User: The target is a GntR family transcriptional regulator from Acetobacteraceae: MSTPQKTRLVSRSISDQLYDVLREQILNGEVGEGEPIRQDGIAAAFEISKIPVREALVRLQQDGLVSLHPKRGFFVTPLTRKEAEDVFHLRLLIEPEATALGAQSATEEDAKKAQACLEELESAVARQDPRRGVYNRLFHLALVQPAAGPTTIHVLTLLNVTADRYVRFHMHMQDIDTRANQEHRELMACWLAGNKREIEKLMRKHIQTTLDDLRGALK

The starting nanobody, numbered sequentially, is: DVQLVESGGGLVQAGGSLRLSCAASGFTFSDYAMYWGRQAPGKGREWVSGISAAGDFTAYASSVKGRFTISRDNAKNTLYLQMNNLKPEDTALYYCARRSGGFVRPGAIYWGQGTQVTVSS

Predicted starting complex, target first:
């Protein structure tokens, strides 16, 4: 009888749970850009040691949401014009085609998921939910997912997360959200119909219009 | 203690200009994005403009875009709002703001006491 391989027990660590919480606070705009991060304060607030706090911050740094300065420590990654332009440029190159391919591969179940995501997003906008950026990303990713591999999902998630930070900086989410809701409804109808060229056109317009709004606010 | 002290408000005729200042103390000013908000009589508080920590990214309400310019001088710990072509609907108490609390008090905002701007028709 052979000696059994020692099985590693996996449980959700405190650092994993903390990472999820802190990430959502950054993404929801509850924590401002450029803010210094006090590890002792986080440890005290969550009643935990500093070790899982530092582990969570390193993961947030890998996501680009937190930056480390050698002398000043961790801080929430600042918003910059260069990053805004870069993110939206990459979205324009990738996201319209990925969305159209999603429509070509979508099953009836995929369509029901996408429609449910849209309804949740519209509800979140109507109630001014501070988490509406999450619902926006889930809707857009639902349109891409039927054809996308895991690398495409990862890249588009990162790009949409970053884009949402810049949109929320305006503190005018209501006006942008209203126009975006109309654009989302048009996009959803076109996606359900499977018209690849029109999906790409609408998605490109959607991204470009948001960038133009940000450019109008930029210097 | 974080302190934000606004100044430069007053009475001005429609079409006129004012420059608001916000003196900041009690924190490292250059590390934080800064904002202007306003509250008109009988209305809720609304955001007017924001500027990144380094000053290279700004945002404006659609109602003030093209007329107002936010700026900052990190050497003087001072935030500015240049308001041109003022309209009666710009009449409000104007506040300087900084996000605060970080991950300990997410969503918390430090507000100044405000400076009154009154635009006569």

Every effect on binding here, like every structure, comes from computation rather than experiment.

Does D31E/Y32F/G102A improve or worsen binding?

Advisor: It is predicted to worsen it. In the starting binder, Asp31 in CDR1 forms a salt bridge with target Arg72, Tyr32 rests against target Glu35 and Pro36, and the backbone of Gly102 in CDR3 hydrogen-bonds to Glu35. The variant cannot be placed reliably, so the cause is unclear. The start remains the baseline.

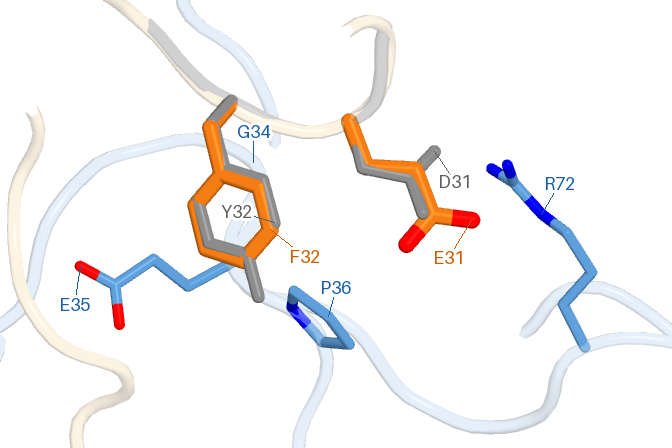
D31E/Y32F overlaid on the baseline pose near target Glu35, Pro36 and Arg72, with old side chains gray, new ones orange and target residues blue. Only one of the repeated predictions is pictured each time, with dashes for its possible hydrogen bonds; the description keeps to bonds found in a majority of the models.

User: What would you expect from P106N/G107H?

Advisor: Expect weaker binding, so the baseline stays. In CDR3, Pro106 lies against target Gln25 and Glu30, and Gly107 shares a backbone hydrogen bond with Glu30. The new contacts are uncertain, but replacing proline and glycine may reshape the loop.

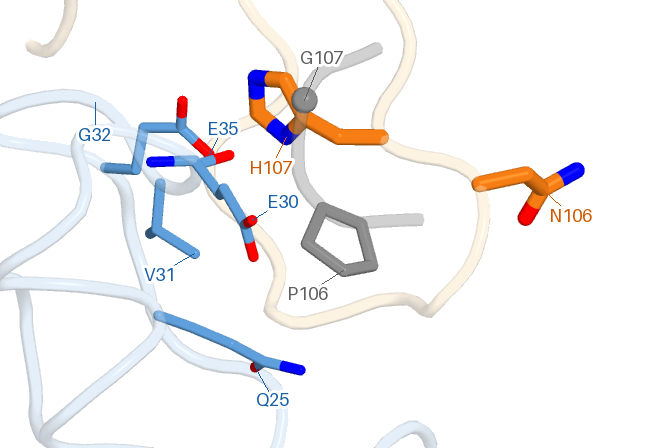
P106N/G107H overlaid on the baseline pose near target Gln25 and Glu30.

User: Will the target be bound less tightly after D31N/T58F?

Advisor: No, more tightly, as modelled, and this becomes the baseline. Binder Asn31 trades the salt bridge for a backbone hydrogen bond with target Gly34. In CDR2, Phe58 gives up threonine's hydrogen bond to target Ala217 for nonpolar contact with Leu218. Binder Ser100 also gains a backbone bond to target Gly32. Neither mutation can be credited alone.

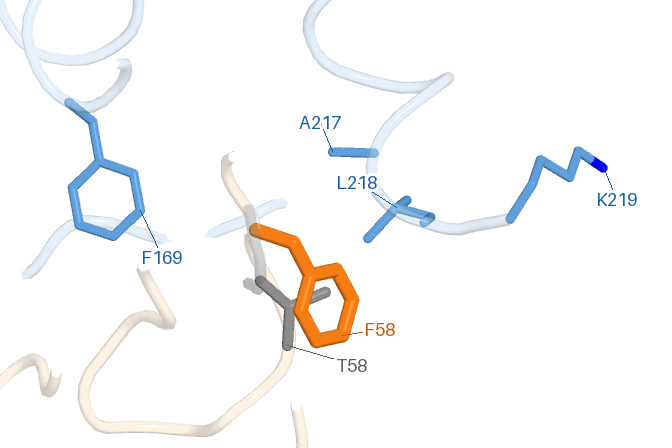
T58F beside target Phe169, Ala217 and Leu218.

User: Rate A53Y/R99F/G101K for binding.

Advisor: Very harmful, the prediction says, so it is dropped. The baseline's Ala53 backbone hydrogen-bonds to target Glu33, its Arg99 bonds to target Gly29, and its Gly101 skims target Val31 through Gly34. No dependable pose emerges, but phenylalanine cannot make arginine's bond, and the other replacements may be too bulky.

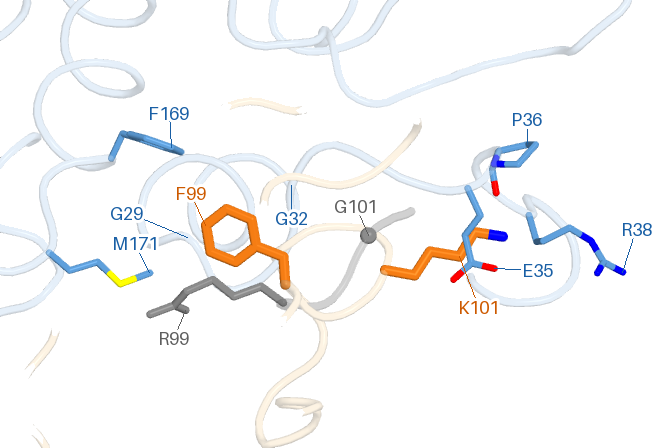
R99F/G101K overlaid on the baseline pose near target Gly29, Gly32 and Met171.

User: Does S52L tend to improve or spoil binding?

Advisor: It is predicted to spoil it, leaving the baseline unchanged. Ser52 in CDR2 only grazes the target, whereas leucine presses against target Leu79, Thr80 and Phe169. However, neighbouring binder Ala53 loses its hydrogen bond to target Glu33, suggesting that the added bulk displaces the loop.

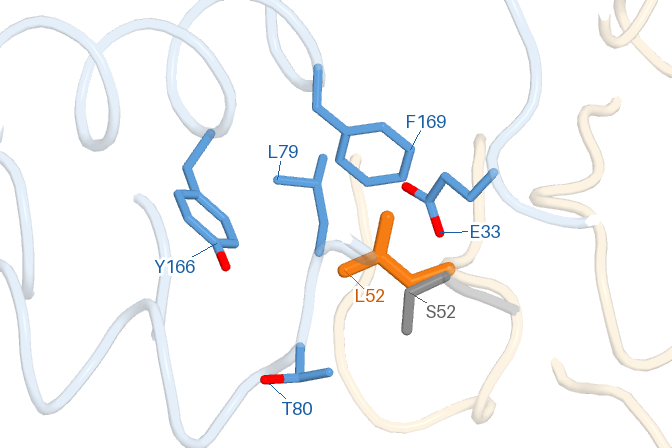
S52L among target Glu33, Leu79, Thr80 and Phe169.

User: Is binding better or worse with A59Y/F103L?

Advisor: Far worse, as computed, so neither is kept. Binder Ala59 sits against target Phe169 and His170, while Phe103 in CDR3 occupies a hydrophobic patch of target Leu22, Ile26, Val31, Ile37 and Ile42. Tyrosine might crowd the first site and leucine underfill the second, though the variant's placement is uncertain.

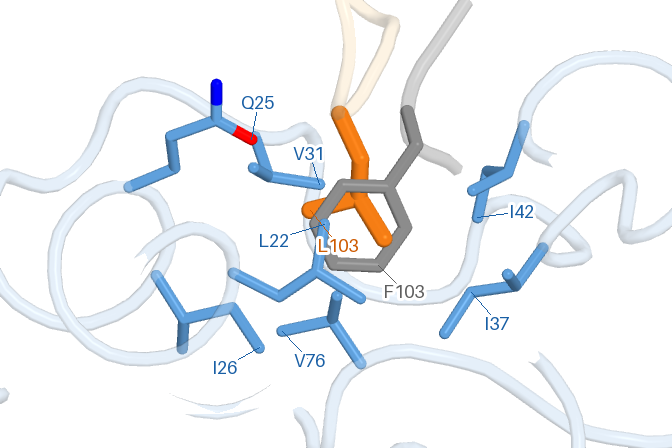
F103L among target Leu22, Ile26, Val31, Ile37 and Ile42.

User: What should I expect from F103Y alone?

Advisor: Expect much weaker binding, so binder Phe103 stays. The only addition is a hydroxyl, yet the variant has no trustworthy pose. The target's hydrophobic patch probably lacks either room or a hydrogen-bond partner for that polar group.

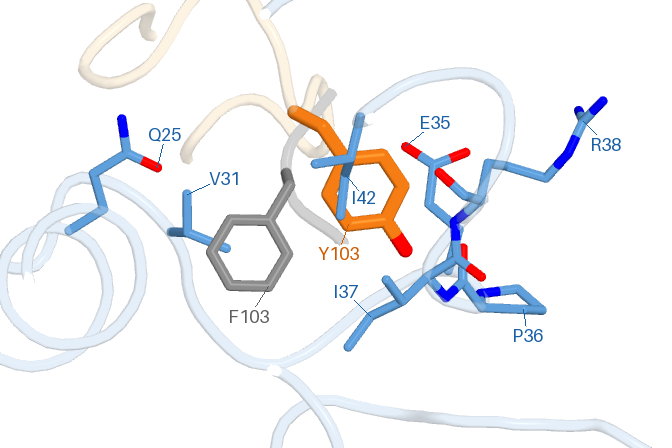
F103Y overlaid on the baseline pose near target Val31, Ile37 and Ile42.

User: Will Y32S/S100F/P106N loosen binding?

Advisor: Yes, greatly, by prediction, and the baseline holds. Binder Tyr32 contacts target Gly34, Ser100 bonds through its backbone to target Gly32, and Pro106 meets target Gln25 and Val31. Altering CDR1 and CDR3 together may spoil their fit along this stretch, but the new contacts are unknown.

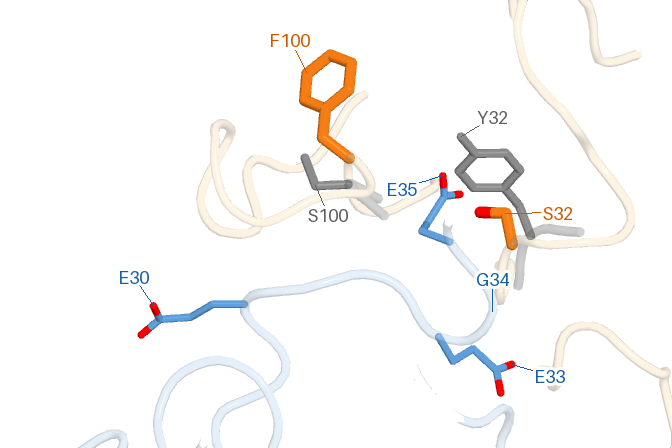
Y32S/S100F near target Glu30, Glu33, Gly34 and Glu35.

User: How do you rate A54N/F57I/F58T?

Advisor: Beneficial in the prediction, making this the baseline. In CDR2, Ile57 keeps phenylalanine's contacts with target Tyr166 and Phe169, leaves Leu214, and adds Leu79, Thr80 and Arg81. Binder Asn54 brushes the target where alanine had no steady contact. The restored Thr58 makes only glancing contact, and binder Arg99 loses its bond to target Gly29. Isoleucine's branched shape may fit better, but this round does not isolate it.

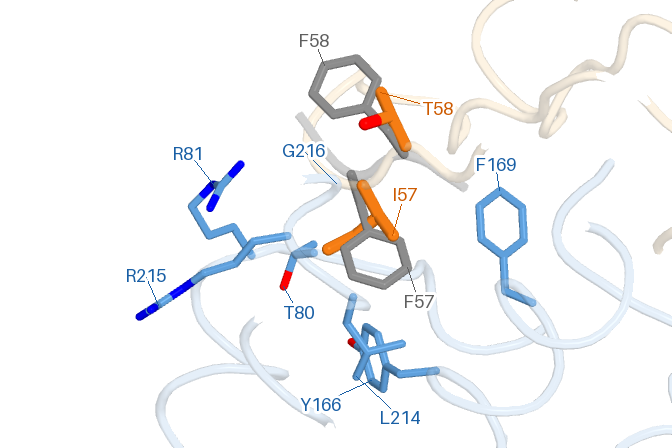
F57I/F58T near target Thr80, Arg81, Tyr166 and Phe169.

User: Does F27N/S100N help or hurt binding?

Advisor: It is predicted to hurt, so it is set aside. Binder position 27 loses a faint contact with target Glu35, and Asn100 lacks serine's backbone bond to target Gly32. Binder Ala53 also loses its bond to target Glu33, although Arg99 gains one to target His172. The loops seem to settle less favorably.

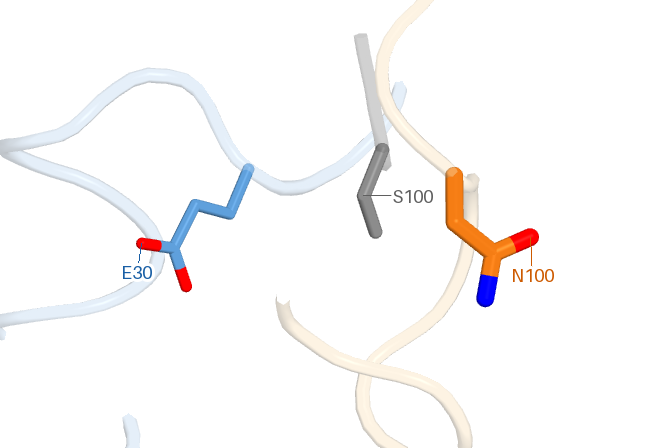
S100N beside target Glu30.

User: What would Y32N/I51S/D56Y do?

Advisor: Expect far weaker binding and no change of baseline. Binder Tyr32 touches target Gly34 and hydrogen-bonds to Glu35, while Ile51 only skims target Phe169. Binder Asp56 lies against target Thr80 and Arg81, bonding to the latter's backbone. The variant's pose is unresolved, but losing the ring at 32 or the negative charge near Arg81 could be costly.

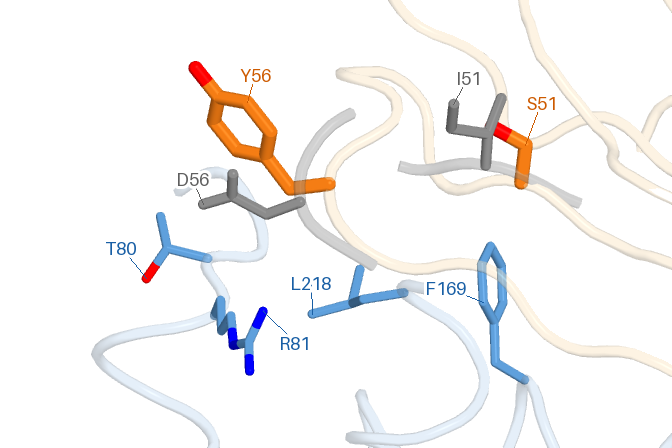
I51S/D56Y near target Thr80, Arg81 and Phe169.

User: Is the target held less tightly after G50I/G101A/P106G?

Advisor: Yes, much less, as modelled, so these are discarded. Binder Gly50 grazes target Phe169 and Met173, Gly101 runs beside the target's Val31 to Gly34 loop, and Pro106 meets target Gln25 and Val31. Without a reliable pose, crowding at the glycine sites and lost proline rigidity are only possibilities.

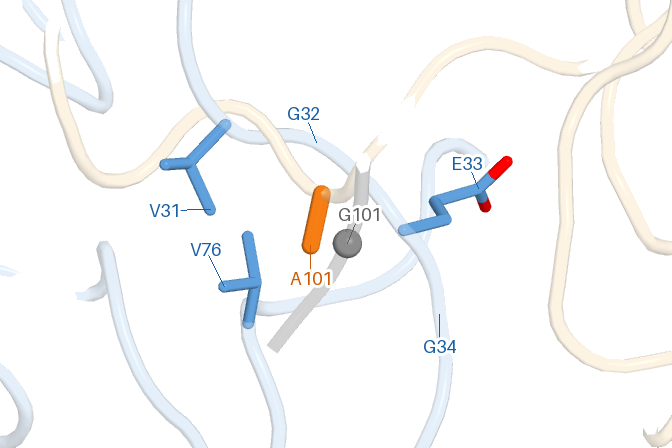
G101A overlaid on the baseline pose near target Val31 through Gly34.

User: Rate N31S/N54W/D56W as a modification.

Advisor: Very harmful, by prediction, so the baseline stands. Binder Trp54 gains firmer contact around target Pro78 and Thr80, but Trp56 loses aspartate's hydrogen bond to target Arg81. Binder position 31 shifts its backbone bond from target Gly34 to Glu33, and binder Ala53 loses its bond to Glu33. Aromatic bulk apparently fails to compensate for the disturbed polar contacts.

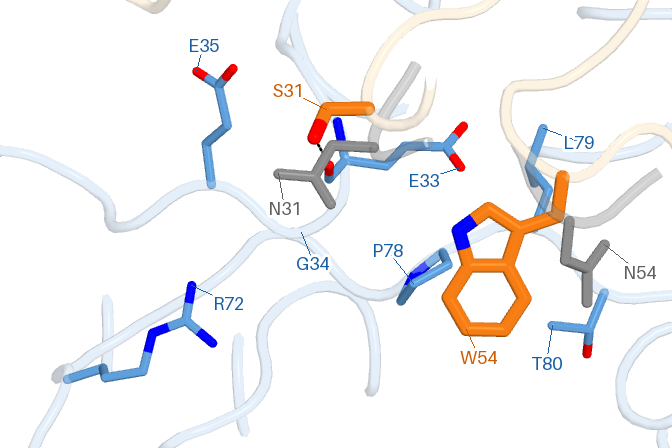
N31S/N54W near target Glu33, Glu35, Pro78 and Thr80.

User: Would R99N/G101H tend to improve or spoil binding?

Advisor: It is predicted to spoil it badly and is not kept. Binder Arg99 now only brushes target Gly29 and His172, and Gly101 still skims the target loop. These light contacts do not explain the drop, and the new pose is uncertain. Every variant replacing Gly101 fares far worse, hinting at limited room, though each carries other mutations.

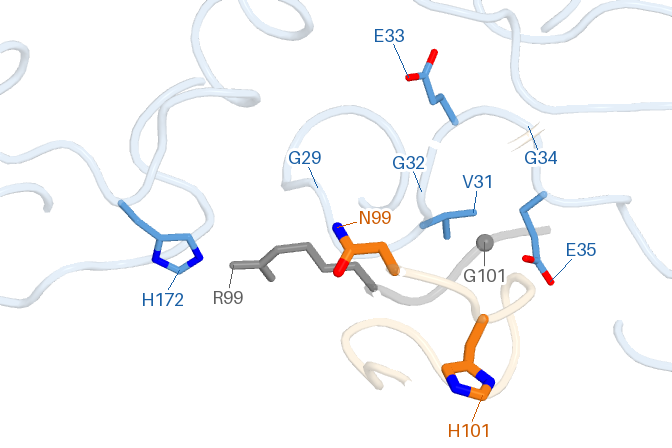
R99N/G101H near target Gly29, Gly32 and His172.

User: Does V104T improve or worsen binding?

Advisor: It improves predicted binding and becomes the baseline. Val104 in CDR3 has no consistent contact in the previous baseline, whereas threonine settles against Gly41 and Ala45 on a target helix. Binder Asn31 moves its backbone bond from target Gly34 to Glu33, and binder Thr58 gains one to target His170. A similarly sized but more polar side chain may suit this spot, though the wider shifts could also contribute.

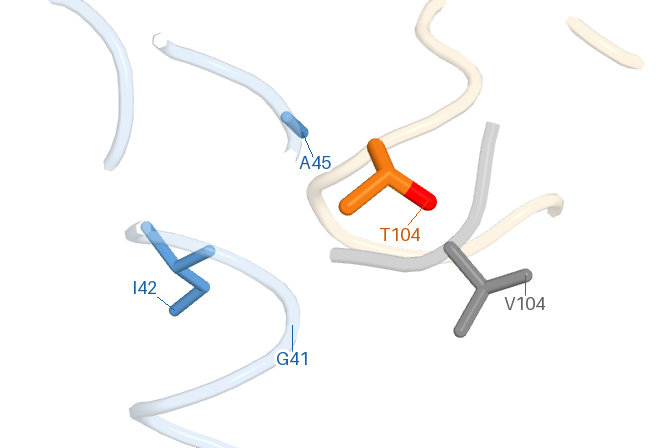
V104T near target Gly41, Ile42 and Ala45, with the old binder overlaid on the new pose.

User: Which design is best overall?

Advisor: The current baseline, carrying D31N/A54N/F57I/V104T. Its predicted binding is far better than the start's, with moderate confidence in the modelled interface. Its sequence is: DVQLVESGGGLVQAGGSLRLSCAASGFTFSNYAMYWGRQAPGKGREWVSGISANGDITAYASSVKGRFTISRDNAKNTLYLQMNNLKPEDTALYYCARRSGGFTRPGAIYWGQGTQVTVSS

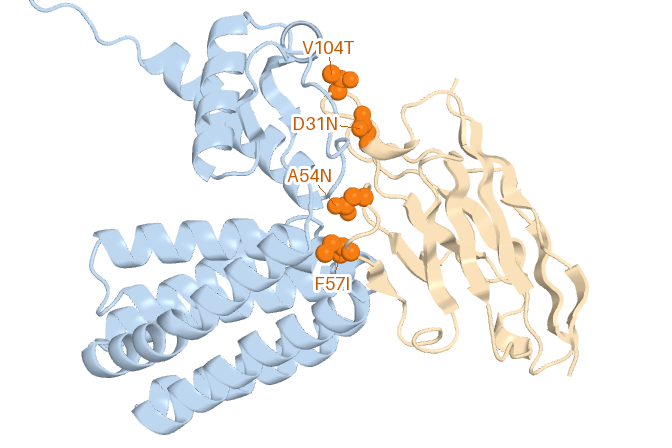
The whole final complex, with the target pale blue, the binder pale orange and side chains that differ from the start as orange spheres.

User: What does this target want from a binder?

Advisor: In CDR3, the predictions favor phenylalanine at 103 for the target's hydrophobic patch around Ile26, Val31 and Ile37, with small, polar threonine at 104. Binder glycines 101, 102 and 107 offer backbone hydrogen bonds to target Glu30, while binder Asn31, Tyr32 and Ala53 engage the same loop from Gly32 to Glu35.

In CDR2, they favor small Ser52, acidic Asp56 beside target Arg81, branched hydrophobic Ile57 against target Tyr166 and Phe169, and compact Ala59. Binder Thr58 hydrogen-bonds to target His170 and Ala217, though phenylalanine also appears there in an improved design.

They disfavor tyrosine at binder position 103 and leucine at 52. Less certainly, since these mutations come in groups, they argue against replacing Tyr32, Ser100, Gly101 or Pro106, or putting a large aromatic at 56.